# Side-chain changes in an antibody Fv directed at a Cu-Zn superoxide dismutase

The target was Cu-Zn superoxide dismutase from *Legionella pneumophila*.

Target sequence: DDLTAPIYTTGPKPVAIGKVTFTQTPYGVLITPDLTNLPEGPHGFHLHKTADCGNHGMHAEGHYDPQNTNSHQGPYGNGHLGDLPVLYVTSNGKAMIPTLAPRLKLSDMHNLAVMIHANGDTYSDNPPQGGGGDRIACGVIK

Starting Fv, numbered sequentially along each chain: VH: QVQLQESGPGLVKPSETLSLTCTVSGFSISESAWHWVRQAPGKGLEWLGVIYNPDYAEYNTPFTSRLTISVDTSKNQFSLKLSSVTAADTAVYYCARMDENLRFHWGQGTLVTVSS VL: EIVLTQSPDFQSVTPKEKVTITCRASQSVGNNLHWYQQKPDQSPKLLIKHATTLLSGIPSRFSGSGSGTDFTLTINSLEAEDAATYYCQQINNYPYTFGQGTKLEIK

Computed backbone of the complex, before any changes:
């Protein structure tokens, strides 16, 4: 069964911007965004450990890291398990392009939050946590 | 290692504007939530507000008309301006970073006295 | 606004005794409550995050309990160095608020 996260902006009055769907495949989890009203370009895109988007996304706490690696190494490395391929937003403000998270299983993804950051992701800790910056949109995985 | 240092005048005259700057080193100001908290002498802690980015700040209710928190990303600093001060605004002012575990990392604090 | 009320405001305590400080929230904050220790002329020091989680480096004589509206900080065998003012803080909703403080002195 697919998992879905409805996504809202993190401002003081959250606005629904669509959803992200997660599908199990033999090669990992397929991530299918259906989002609007985002700034153009790549965005840091991560699972956060607490299923709570309150307080401008801060209640979601840090990146999902069940093995306590304490390291941001991107979606293909050995760091936070919740670090996903960047979310790319086209010039019309939409994010529709599927990506694959090869290290994930759907069974890993209950009770987490999905976070979209203002900036991209270096897939390293230089700058710390990939440089994504502010948390601009968030959803709880159901 | 993240360090926060408050700076600004230690003495402000009544009715003027109290202005403080928090200089952040070891961490990018765009990566976190940045808070101001104050403590009047012999009193408890009072949360003043938070800033996430230049377009989004939240203020404690009594201060919404007099308080501005701003960020300067080029200098890696955030600041506080409190207008129309009185003796009641005499306090130690702390800046703080709220990390992803909701923990505050505090500056050392700076005493501001409002006096003629 | 969520009001936090601590009890007691002040307590003078003999070393080795157990100390209990309570914090009551005017509405539920879940586990979004922190406990701080503040010594004179110092910034606050976090002891316990999220009601019950003891921070690394904090002595095991400190513990926290509770959820929702009623929270307790316990010091099981008071040491002289524990003389300080203790604050609870809720981080559930803006505006964040602190309890009025509990000043603890050693007899």
């Amino acid at each position: 069964d697919d998992l879905t996260a409805p996504i809202y902006t993190t401002g003081p009055k959250p606005v629904a911007i669509g959803k992200v769907t997660f599908t199990q495949t033999p090669y990992g989890v397929l991530i299918t965004p259906d989002l609007t009203n985002l700034p153009e370009g790549p965005h840091g895109f991560h699972l956060h450990k607490t299923a709570d988007c309150g307080n401008h996304g801060m209640h979601a706490e840090g990146h999902y890291d069940p093995q306590n690696t304490n390291s941001h190494q991107g979606p293909y490395g050995n760091g936070h398990l919740g670090d996903l391929p960047v979310l790319y937003v086209t010039s019309n403000g939409k994010a529709m392009i599927p990506t694959l998270a090869p290290r994930l299983k759907l069974s890993d993804m209950h009770n987490l939050a999905v976070m979209i950051h203002a900036n991209g992701d270096t897939y390293s800790d230089n700058p710390p946590q990939g440089g994504g910056g502010d948390r601009i949109a968030c959803g709880v995985i159901k | 290692q993240v360090q926060l240092q408050e700076s600004g005048p230690g003495l402000v005259k009544p009715s003027e504007t109290l202005s403080l700057t928090c200089t952040v080193s070891g961490f990018s100001i765009s990566e976190s939530a940045w808070h101001w908290v104050r403590q009047a002498p012999g009193k408890g802690l009072e949360w003043l507000g938070v800033i996430y980015n230049p377009d989004y700040a939240e203020y404690n209710t009594p201060f919404t008309s007099r308080l501005t928190i701003s960020v300067d990303t080029s200098k890696n600093q955030f600041s506080l301006k409190l207008s129309s001060v009185t003796a009641a605004d005499t306090a130690v002012y702390y800046c703080a970073r709220m990390d992803e575990n909701l923990r505050f990392h505090w500056g050392q604090g700076t005493l501001v006295t409002v006096s003629s | 606004e969520i009001v936090l009320t601590q009890s007691p405001d002040f307590q003078s305590v003999t070393p080795k005794e157990k100390v209990t400080i309570t914090c009551r929230a005017s509405q539920s904050v879940g586990n979004n409550l922190h406990w701080y220790q503040q010594k004179p002329d110092q910034s606050p020091k976090l002891l316990i995050k999220h009601a019950t989680t003891l921070l690394s480096g904090i002595p095991s004589r400190f513990s926290g309990s509770g959820s929702g509206t009623d929270f307790t900080l316990t010091i099981n065998s008071l040491e002289a160095e524990d003389a300080a003012t203790y604050y609870c803080q809720q981080i559930n909703n803006y505006p964040y608020t602190f309890g009025q403080g509990t000043k603890l002195e050693i007899k």

All structures and effects on binding were computed rather than measured, each outcome reflecting how a predicted interface was rated.

1. The starting Fv was the first template. Changing A to Y at heavy-chain position 33 and N to R at light-chain position 32 was predicted to be neutral, so the template stayed. Where alanine had made no steady contact, tyrosine lay against target H56 and M58 and hydrogen-bonded to D134 and the R135 backbone. Arginine turned a glancing contact with target H59 into a hydrogen bond and formed a salt bridge with D52. Hydrogen bonds lost by heavy-chain E31 and Y52 may have offset these gains.

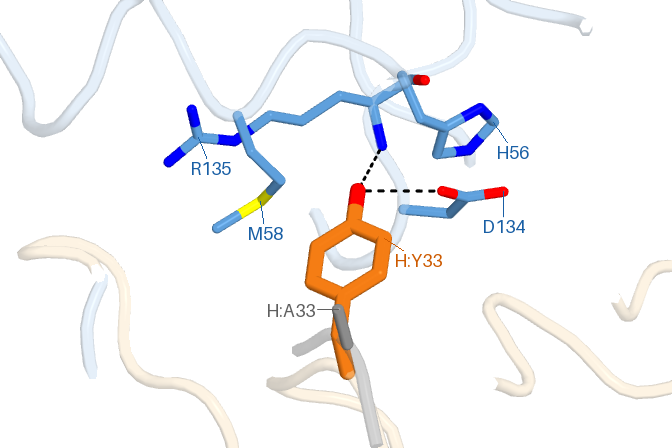
A to Y at heavy-chain position 33, with the old side chain gray, the new one orange, and target H56, M58, D134 and R135 blue. Dashes in these pictures mark polar contacts in a single prediction; some don't hold up in repeat predictions, and the text doesn't count them.

2. With N to T at heavy-chain position 53 and E to Y at heavy-chain position 100, the Fv scored far below the template. The asparagine had hydrogen-bonded to target D134, and the glutamate to target Q129 and the G62 backbone. The variant could not be placed reliably, so neither change could be singled out.

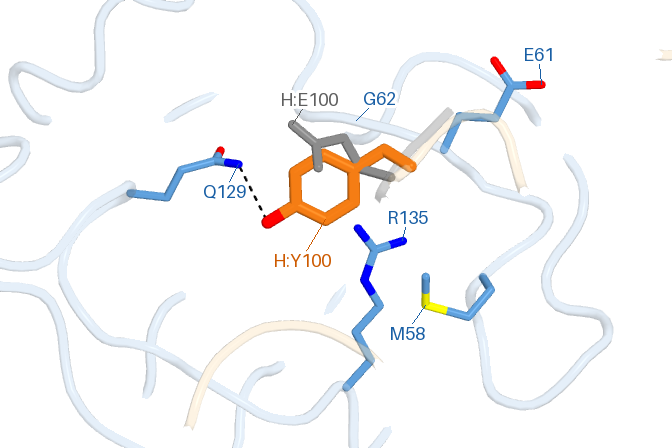
E to Y at heavy-chain position 100, with target E61, G62, Q129 and R135.

3. Y to R at heavy-chain position 56, paired with N to Y at light-chain position 92, gave a much poorer predicted binder. The original tyrosine had rested against target P12 and H56, while the asparagine had only grazed target N55 and H59. Lost aromatic packing may have contributed, but the modelled complex was too uncertain to show what replaced it.

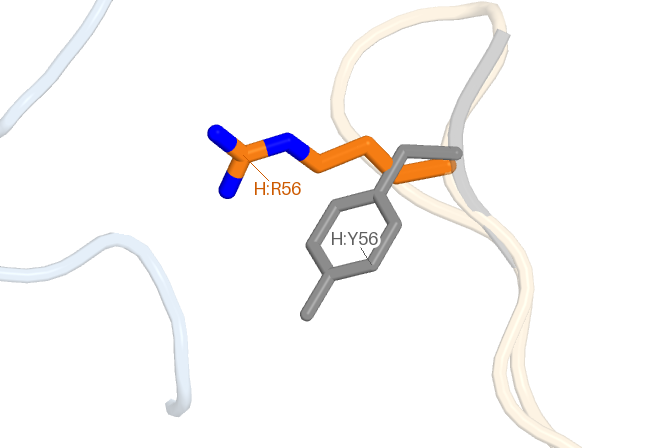
Y to R at heavy-chain position 56, with the old binder laid onto the new pose.

4. Three heavy-chain changes, S to P at position 28, A to Y at position 33 and Y to R at position 56, gave a variant predicted to bind far more tightly. It became the template. Positions 28 and 33 had lacked steady contacts. Proline now joined heavy-chain F27 against target P128, and tyrosine engaged target M58, D134 and R135. Arginine exchanged the old ring's packing for hydrogen bonds to target T10 and H56 and a salt bridge with D134. As the tyrosine and arginine had each appeared without benefit, the gain probably depended on the proline or on the combination.

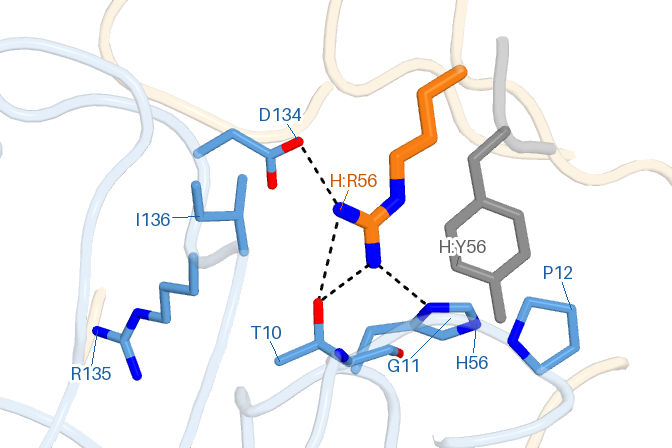
Y to R at heavy-chain position 56, with target T10, P12, H56 and D134.

5. Changing P to I at heavy-chain position 28 and L to I at heavy-chain position 102 was predicted to be strongly deleterious. Heavy-chain positions 27 and 28 both lost their packing against target P128, while I102 kept target M58 and H59 but no longer reached E61. Isoleucine branches close to the backbone, so its shape may have suited one or both sites poorly despite being similarly nonpolar.

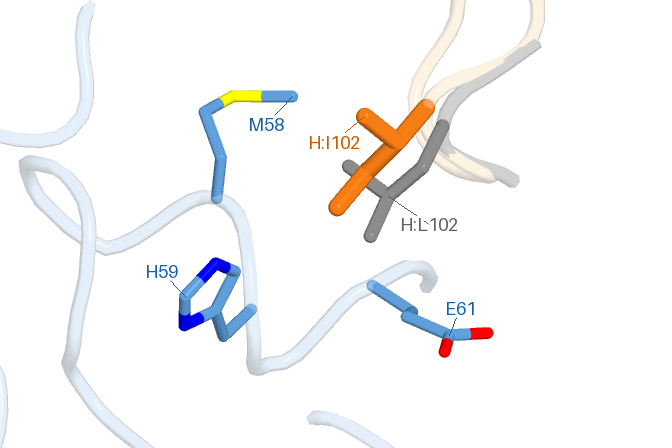
L to I at heavy-chain position 102, with target M58, H59 and E61.

6. In the light chain, N to Y at position 92 and Y to T at position 94 produced a variant expected to be a weaker binder. Y92 made firmer contact with target H59 than asparagine had, but T94 only brushed target N55, where tyrosine had covered N55 and H56. Losing that broad ring plausibly outweighed the gain.

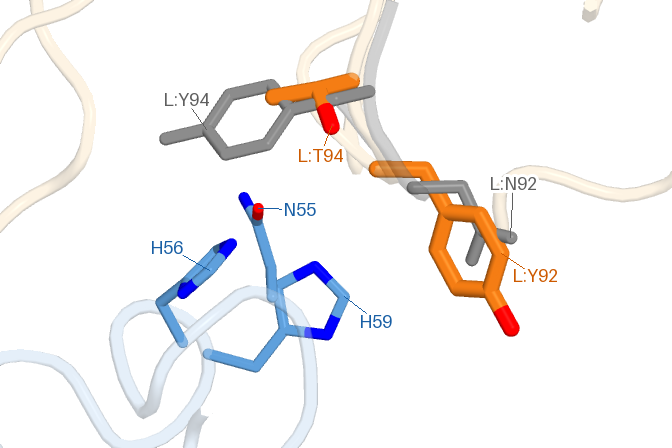
N to Y at light-chain position 92 and Y to T at position 94, with target N55, H56 and H59.

7. The variant with E to Y at heavy-chain position 31 and R to D at heavy-chain position 56 scored far below the template. The Fv sat differently: position 31 left target G131 and G133 for P39, and position 56 left target T10, H56 and D134 for G11, P12 and K13. In the old orientation, aspartate would have faced the like-charged target D134, which may have driven the shift.

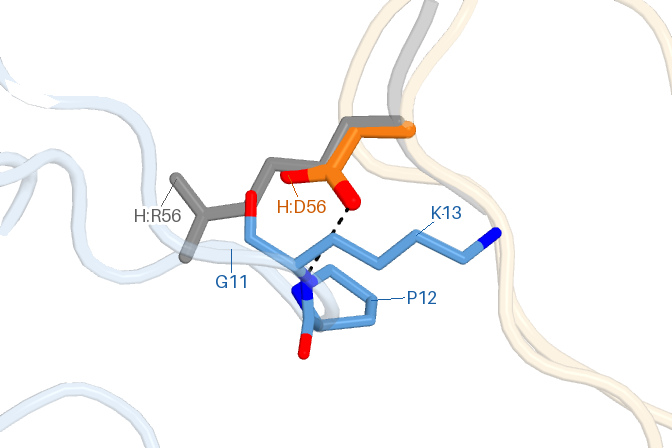
R to D at heavy-chain position 56, with the old binder laid onto the new pose beside target G11, P12 and K13.

8. N to D at heavy-chain position 101 was combined with Y to T at light-chain position 94, and the variant was predicted to bind much more weakly. Aspartate converted a hydrogen bond with target K49 into a salt bridge, but also brought negative charge close to target E61. That repulsion probably compounded the loss of tyrosine packing against target N55 and H56.

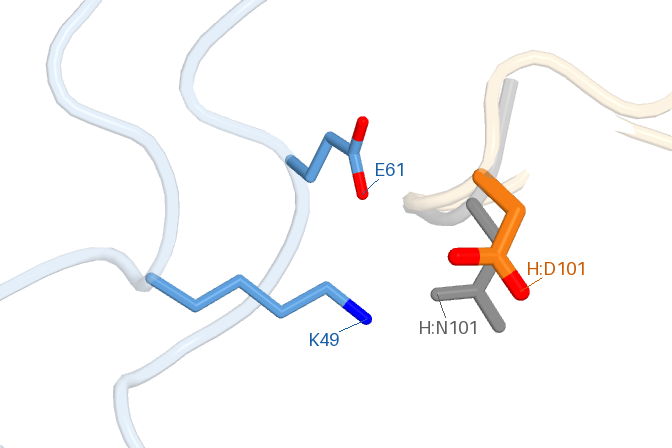
N to D at heavy-chain position 101, with target K49 and E61.

9. Together, R to N at heavy-chain position 56, M to L at heavy-chain position 98 and N to Y at light-chain position 92 scored about level with the template, which was retained. Asparagine gave up the arginine's bonds to target T10, H56 and D134. Leucine preserved contact with target M58, and tyrosine added packing and a backbone hydrogen bond to target H59. Either the other changes compensated, or the salt bridge mattered less than its appearance suggested.

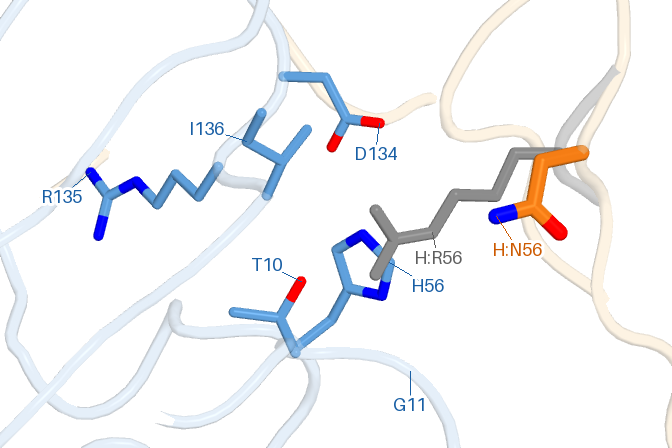
R to N at heavy-chain position 56, with target T10, H56 and D134.

10. The light-chain changes N to R at position 32 and N to Y at position 92 were predicted to be slightly beneficial, and both entered the template. Each asparagine had only skimmed target H59, whereas each replacement lay against it and formed a hydrogen bond. Arginine also made salt bridges with target D52 and E61, suggesting that positive charge suited this acidic patch. Heavy-chain E31, however, lost its bond to the target G133 backbone.

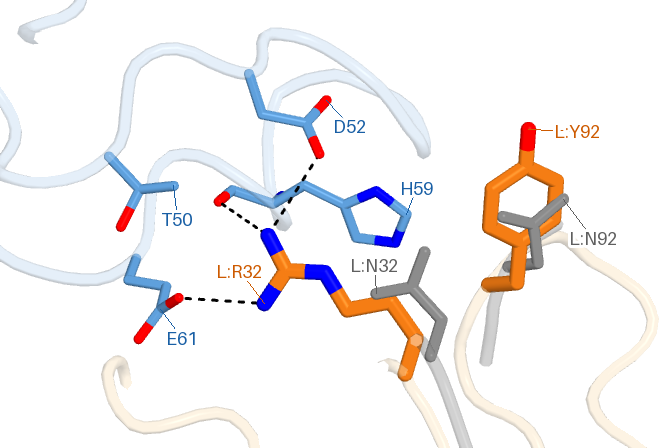
N to R at light-chain position 32 and N to Y at position 92, with target D52, H59 and E61.

11. Y to Q at heavy-chain position 33 and Y to L at heavy-chain position 52 yielded a better predicted binder, which became the template. Glutamine kept contact with target M58 but lost the bond to the R135 backbone. Leucine rested against target H56, where tyrosine had touched D134. Meanwhile, heavy-chain N53 gained packing against target D134, and heavy-chain E58 a hydrogen bond to target H56. Removing two bulky rings may have let these neighbours settle closer.

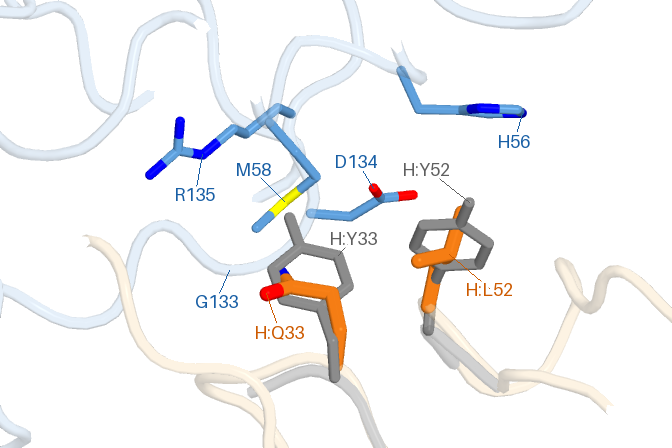
Y to Q at heavy-chain position 33 and Y to L at position 52, with target H56, M58, D134 and R135.

12. A variant carrying R to N at heavy-chain position 56, R to Y at light-chain position 32 and Y to N at light-chain position 94 was predicted to bind more weakly. Heavy-chain N56 made no steady contact, forfeiting target T10 and D134. Light-chain Y32 held target H59 but could not replace the salt bridges to D52 and E61, and light-chain N94 scarcely reached target N55. Lost charge pairing and lost aromatic packing were both plausible causes.

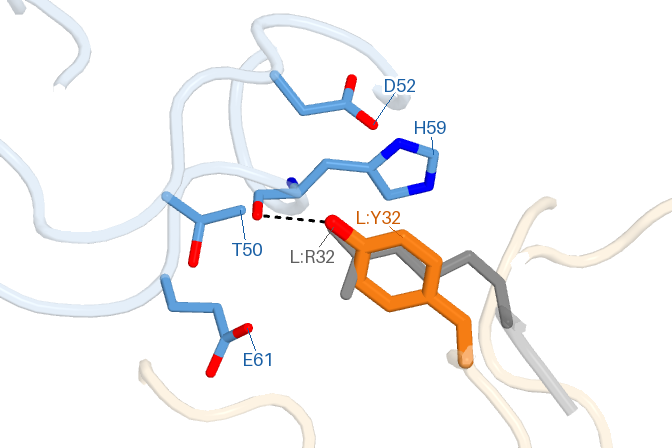
R to Y at light-chain position 32, with target D52, H59 and E61.

13. Changing F to W at heavy-chain position 27 and L to N at heavy-chain position 52 was predicted to be neutral, leaving the template unchanged. Tryptophan covered target P128 as phenylalanine had, while asparagine lost the leucine's contact with target H56. Gains elsewhere, including a salt bridge from heavy-chain E100 to target R135, may have balanced this.

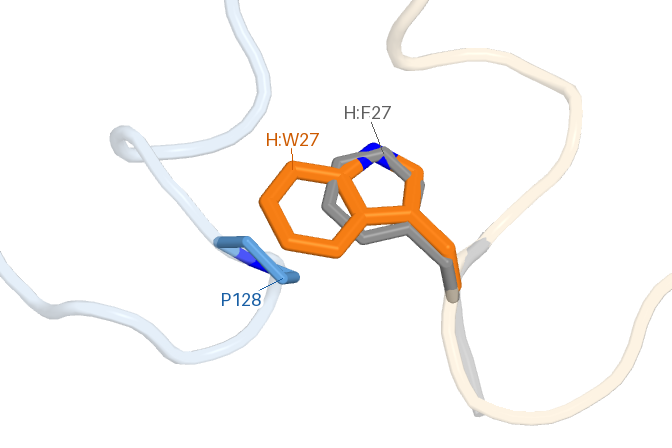
F to W at heavy-chain position 27, with target P128.

14. With E to R at heavy-chain position 31 and Y to N at light-chain position 94, the Fv was expected to be a far weaker binder. Arginine stayed on target G131 but exchanged P127 for N119, and asparagine replaced ring packing against target N55 and H56 with hydrogen bonds. Heavy-chain P28 lost target P128, and heavy-chain E100 its backbone bond to target G62. The new polar contacts apparently did not compensate.

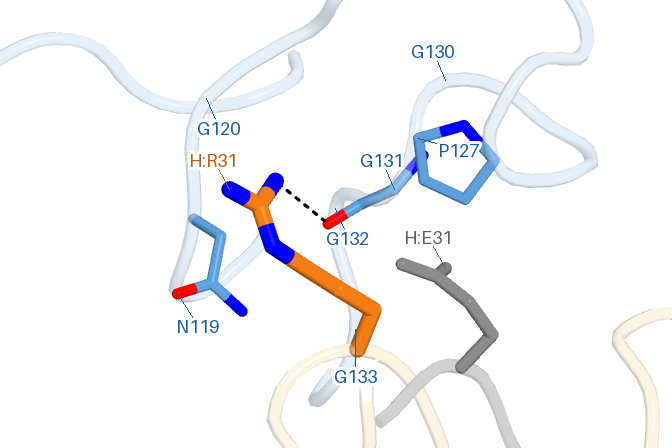
E to R at heavy-chain position 31, with target N119, P127 and G131.

Variant 11 was the best overall and was predicted to bind far more tightly than the starting Fv. It carried forward heavy-chain P28, Q33, L52 and R56, and light-chain R32 and Y92.

Final sequence: VH: QVQLQESGPGLVKPSETLSLTCTVSGFPISESQWHWVRQAPGKGLEWLGVILNPDRAEYNTPFTSRLTISVDTSKNQFSLKLSSVTAADTAVYYCARMDENLRFHWGQGTLVTVSS VL: EIVLTQSPDFQSVTPKEKVTITCRASQSVGNRLHWYQQKPDQSPKLLIKHATTLLSGIPSRFSGSGSGTDFTLTINSLEAEDAATYYCQQIYNYPYTFGQGTKLEIK

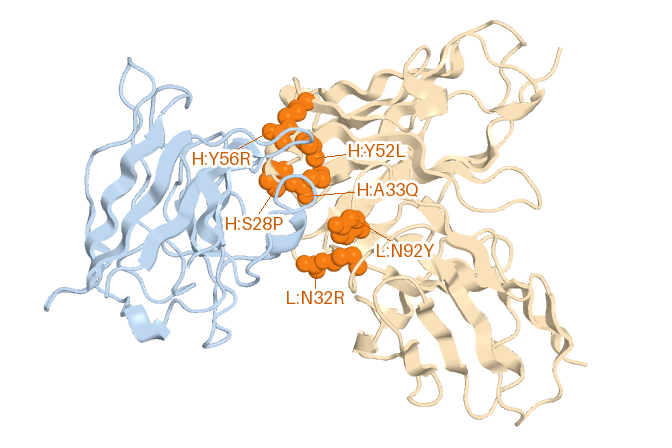
The final complex, with the target pale blue, the binder pale orange and side chains that differ from the start as orange spheres.

The predictions favored close packing around target N55, H56, M58 and H59. This came from tyrosines at light-chain positions 94 and 96, leucine at heavy-chain position 102 and methionine or leucine at heavy-chain position 98. At heavy-chain positions 33 and 52, medium-sized side chains were preferred to a pair of tyrosines. Target P128 was well served by an aromatic ring at heavy-chain position 27 with proline beside it. In the favored combination, acidic target residues met complementary partners: D52 and E61 faced light-chain R32, and D134 faced heavy-chain N53 and R56, although that last arginine was dispensable in one setting.

The predictions disfavored every variant that removed light-chain Y94, replaced heavy-chain E31 or added negative charge near target E61 or D134. They also disfavored isoleucines at heavy-chain positions 28 and 102, and the joint replacement of heavy-chain N53 and E100. Because no change was made alone, these preferences remain inferences from combinations, in which added contacts did not reliably mean tighter predicted binding.